# Designing a minibinder against a Chloroflexota N-acetyltransferase

The target is an N-acetyltransferase from Chloroflexota, possibly one domain of a longer protein.

Target sequence: MLEIRPATFEEILNLRHEVLRAGRPLESAYYPGDESGAGAHWGAWSGGELAACVSLYTVEGPSTQLRGAATAPQWRNRGIGEALMRTAIAAWWADTSAPRDLWCNARVAAITLYERLGFIPEGERFEFPQVGPHQRMRWVAP

Starting binder, 72 residues: SVEAQTKGVMRLLKAFFPEFKKLNPAEAREFYLKYEAGKKSKAGQDAADAFLKSKGVDVTWETAYMIVTGID

One side of the site runs from target R21 to E35 and includes the rings of Y30, Y31 and P32. The other comprises strands bearing Q65, R67, N105 and R107, and a loop with F126, F128 and V131. Binder helix 1 lies along the first side, while helix 5 and the C-terminal tail mainly engage the second.

All structures and binding outcomes here come from computation, and none has been measured at the bench. Each variant is compared with the parent sequence, meaning the best design up to that point.

## The C-terminal end and helix 1

With D72->E in the binder, predicted binding goes down. The aspartate forms a salt bridge with target R107, and its backbone hydrogen-bonds to target R21 and Y31. Glutamate keeps those backbone bonds but trades the salt bridge for hydrogen bonds to target Y114 and the R107 backbone. The charge is unchanged, so the extra length is probably a poorer fit.

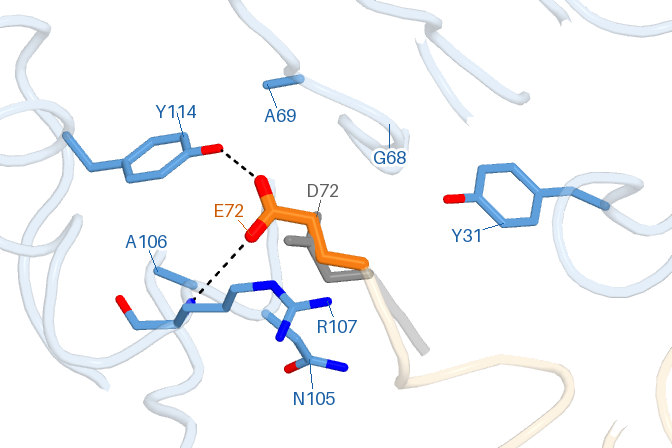
D72->E near target Y31, R107 and Y114, with the old side chain gray, the new one orange and target residues blue. Each close-up shows one of several predicted models, with close polar atoms joined by dashes; a bond that most other predictions lack is treated as absent in the text.

Introduced into helix 1, G8->F improves predicted binding. The glycine has no lasting contact with the target, whereas phenylalanine rests against target Y30, Y31 and P32. Binder R11 gives up its packing with target Y30 and E35, and binder A15 picks up target P25. Covering a cluster of rings with another ring is the likely benefit, and phenylalanine also suits a helix better than glycine. F8 joins the parent sequence.

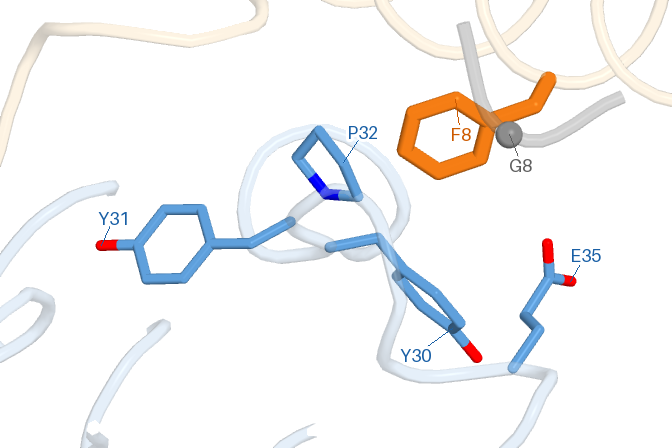
G8->F beside target Y30, Y31, P32 and E35.

With G70->E in helix 5, modelled binding comes out about equal to that of the parent sequence. The backbone hydrogen bond to target N105 survives, and the glutamate adds contact with target F128 and a salt bridge to target R136. Meanwhile, binder I67 loses its backbone bond to target R67. Gains and losses may cancel, and G70 stays.

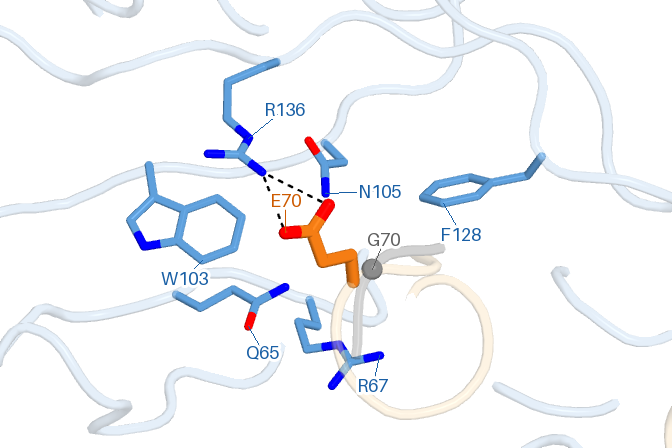
G70->E with target R67, N105, F128 and R136.

Should the binder carry A15->P and F17->M, its affinity is expected to fall sharply. In the parent sequence, A15 fits against target P25, E27 and S28, while F17 only grazes target Q130. The variant cannot be placed reliably, so there are no new contacts to read. Proline lacks the amide hydrogen a helix needs and is the natural suspect, although the two replacements are not separated.

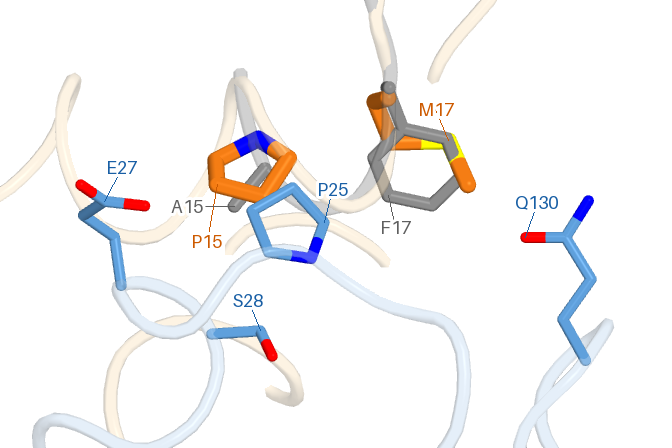
A15->P and F17->M laid onto the earlier design's pose, near target P25, E27, S28 and Q130.

## Around the target's R21 and R107

When T69->S and D72->Y are combined, predicted binding drops steeply. Binder S69 retains the backbone bond to target Q65 and adds one to target R67. Tyrosine reaches target L20, A69, A106, R107 and Y114, but the aspartate's bonds to target R107 and the G68 backbone are gone. The added packing may be poor compensation for losing a small acid beside an arginine, though the serine could also contribute.

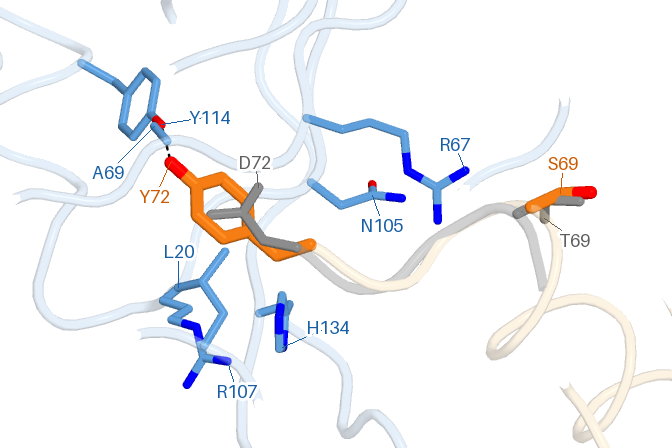
D72->Y and T69->S among target L20, R67, A69, R107 and Y114.

Placed in helix 1, L12->K severely impairs modelled binding. Leucine lies against target S28. Lysine instead hydrogen-bonds to the backbone of target S28 and Y30, bringing its positive charge close to target R21. Across the interface, binder residues 67 to 69 lose their backbone bonds to target R67 and Q65. I infer that repulsion and lost nonpolar packing disturb the seating of the whole binder.

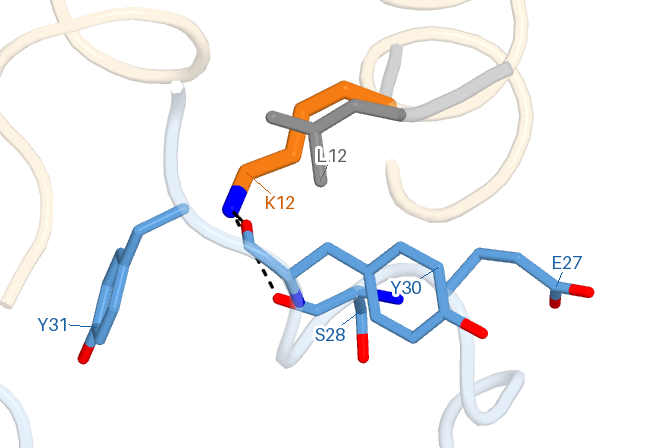
L12->K beside target E27, S28, Y30 and Y31.

With F17->N and I71->E, predicted binding is much weaker than for the parent sequence. Binder residue 17 brushes target Q130 either way. I71 nestles against target R21 and V131, with a backbone bond to target R67. Glutamate forms salt bridges with target R21 and R107 but loses V131 and that bond, and binder D72 loses its backbone bond to R21. Burying a charge in place of isoleucine may cost more than the salt bridges repay, though the asparagine's share is unknown.

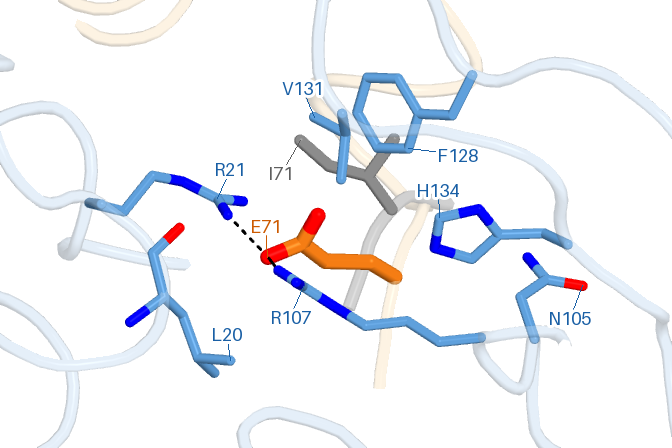
I71->E surrounded by target R21, R107, F128, V131 and H134.

If the binder takes F16->D and D72->W, its expected affinity falls a long way. F16 normally lies against target R21, R24 and S28, and D72 hydrogen-bonds to target R21, R107 and G68. No dependable bound arrangement emerges for the variant. Removing a broad ring from helix 1 and putting a bulky one in the polar tail could each be responsible.

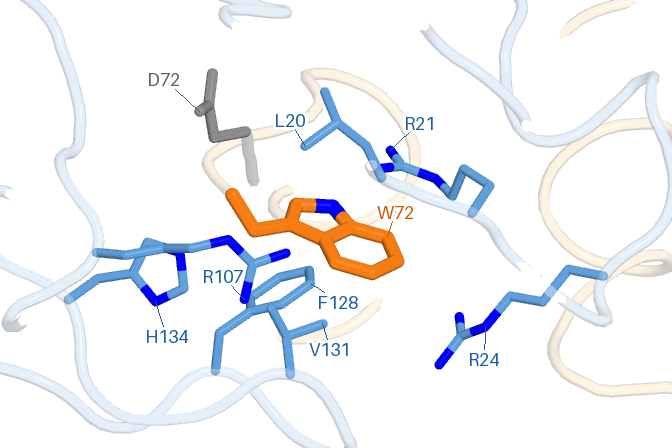
D72->W with target R21, R24, R107, F128 and H134.

## Contacts along helices 5 and 1

The predicted effect of T63->S is that binding goes down. Threonine and serine at this helix 5 position both make only glancing contact with target F128, and nothing else changes at the interface. The contacts do not explain the loss.

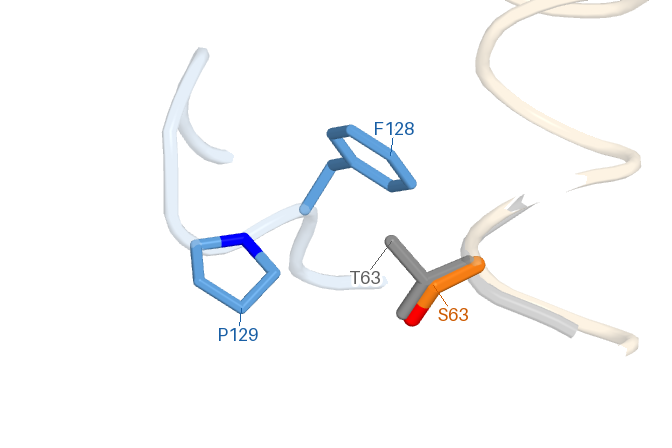
T63->S near target F128 and P129.

Introduced together, R11->A and F17->D weaken computed binding. Binder A11 still touches target E27 but cannot form the arginine's salt bridge with target E35, and D17 loses the light contact with target Q130. Binder F8 also shifts from target Y31 and P32 toward E27 and E35. R11 may both supply a complementary charge and help position F8, but the pair leaves that unproven.

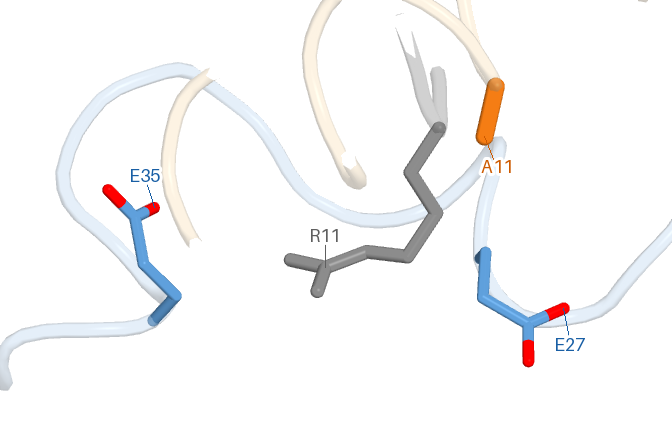
R11->A opposite target E27 and E35.

With F8->W, modelled binding comes out far weaker than for the parent sequence. Tryptophan keeps contact with target Y30 but leaves Y31 and P32 for E35, and binder I67 loses its backbone bond to target R67. Being aromatic is apparently not enough here: the larger indole seems unable to settle where the phenyl ring does.

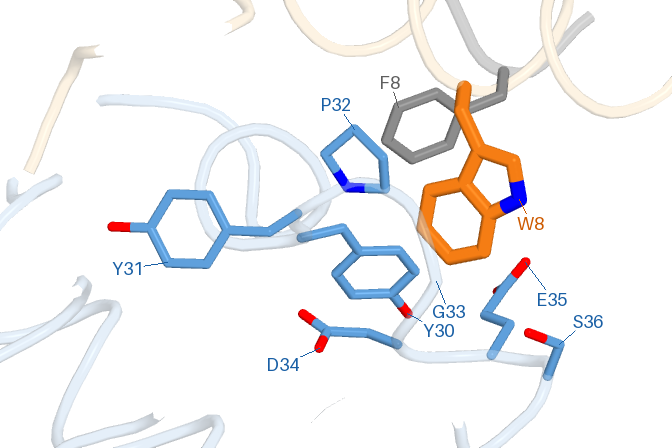
F8->W beside target Y30, Y31, P32 and E35.

## The tail and its neighboring helix

Should the binder carry I71->E and D72->S, its affinity is predicted to drop heavily. The tail loses its packing with target R21 and V131 and its hydrogen bonds to target R21, R67, G68 and R107. Binder E71 now merely skims target Q65 and N105, and S72 skims N105. The tail appears displaced, as might follow from changing both its nonpolar anchor and its terminal residue.

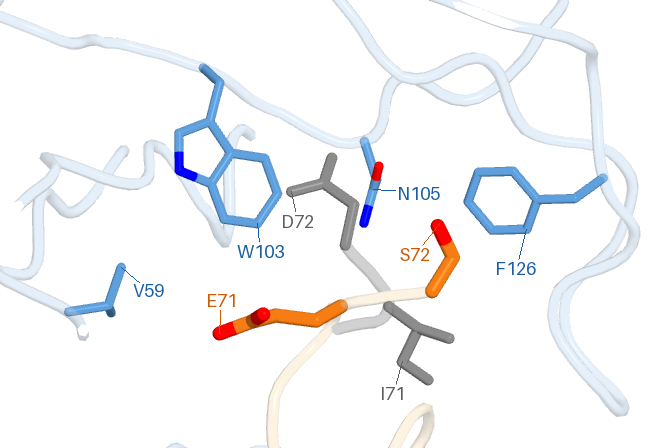
D72->S and I71->E near target W103, N105 and F126, with the old binder laid onto the new pose.

When F8->M accompanies D72->E, predicted binding declines. Methionine holds on to target P32 but loses Y30 and Y31, suggesting that a flexible chain covers this patch less well than a phenyl ring. Binder E72 bonds to target Y114 and this time makes a salt bridge with target R107, but gives up the bond to target G68. Since D72->E was already unfavorable alone, the methionine's cost is uncertain.

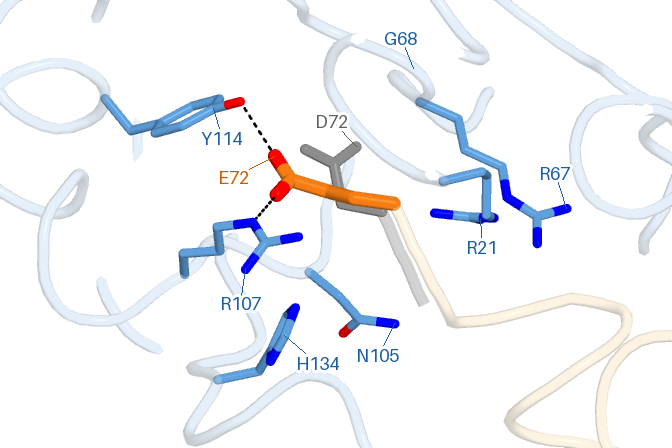
D72->E with target R21, G68, R107 and Y114.

Adding L33->F and T69->N to the binder strengthens modelled binding. Residue 33, in helix 3, makes no persistent target contact in either form. N69 keeps the threonine's backbone bond to target Q65, while binder I67 loses its bond to target R67. The contacts offer no explanation, and better packing within the binder is only a guess. Both replacements enter the parent sequence, with neither credited alone.

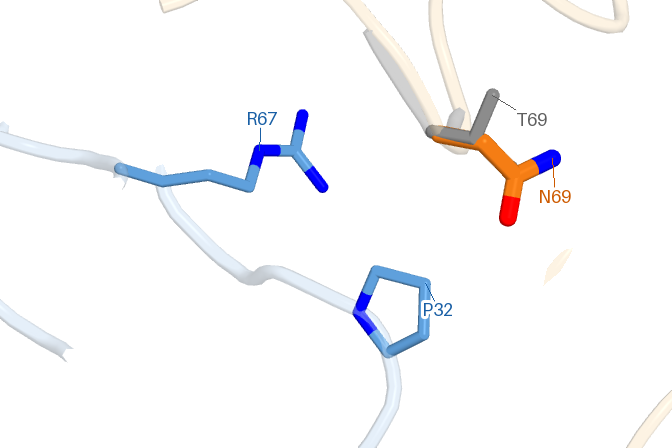
T69->N near target P32 and R67.

With V68->S and D72->F, predicted binding is far below that of the parent sequence. Binder V68 ordinarily makes a backbone bond to target R67, while D72 ties into target R21, R107 and G68. The model finds no trustworthy placement for this variant. It is another poor result with an aromatic residue at position 72, although the serine may share the blame.

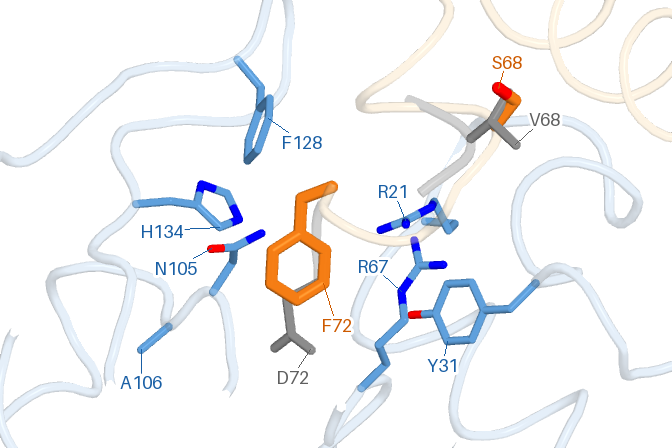
D72->F and V68->S laid onto the earlier design's pose, near target R21, Y31, R67 and H134.

## The surface of helix 1

If the binder receives Q5->E and K14->A, its affinity is expected to rise. Neither position makes sustained contact with the target, before or after. Elsewhere, target F128 gains contact with binder E62 and loses it with binder I71. Any explanation is indirect: the pair may stabilize helix 1, or a more negative binder may suit this arginine-rich site. Both are carried forward.

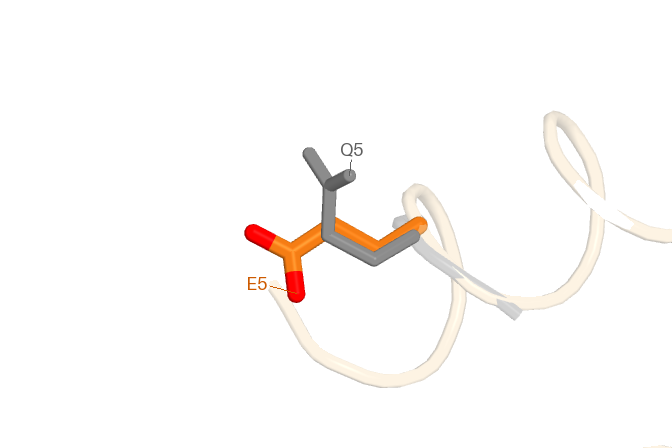
Q5->E, with no target residue close enough to be drawn.

## What this target wants from a binder

The best design combines Q5->E, G8->F, K14->A, L33->F and T69->N. Its interface is modelled with confidence, and its predicted binding is far better than that of the starting binder.

Final sequence: SVEAETKFVMRLLAAFFPEFKKLNPAEAREFYFKYEAGKKSKAGQDAADAFLKSKGVDVTWETAYMIVNGID

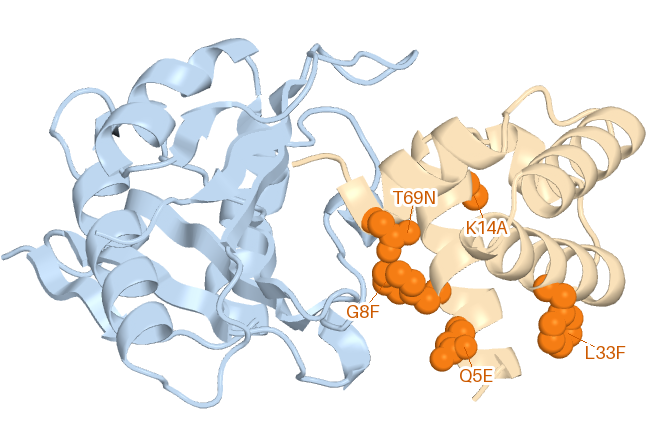
The final complex, with the target pale blue, the binder pale orange and side chains that differ from the start as orange spheres.

On binder helix 1, the predictions favor phenylalanine at position 8, covering target Y30, Y31 and P32. This is the only gain traced to a single replacement, and tryptophan is no substitute. They also favor nonpolar leucine at 12, where lysine brings a like charge near target R21. Less directly, they support keeping R11 opposite target E35, a small helix-compatible residue at 15, and F16 against target R21, R24 and S28.

On helix 5, binder E62 and M66 meet target F128, and threonine is preferred to serine at 63. Binder positions 68 to 70 hydrogen-bond through their backbone to target R67, Q65 and N105, and glutamate at 70 brings no predicted benefit. In the tail, the predictions favor hydrophobic isoleucine at 71 and the short acid aspartate at 72. Glutamate at 72 is disfavored even alone, while glutamate at 71 and aromatics or serine at 72 fare poorly in every combination tried.

New salt bridges or extra contacts do not by themselves improve predicted binding. The favored designs preserve the tail's fit, cover the target's ring cluster with a side chain of the right size, and include changes away from the contact surface.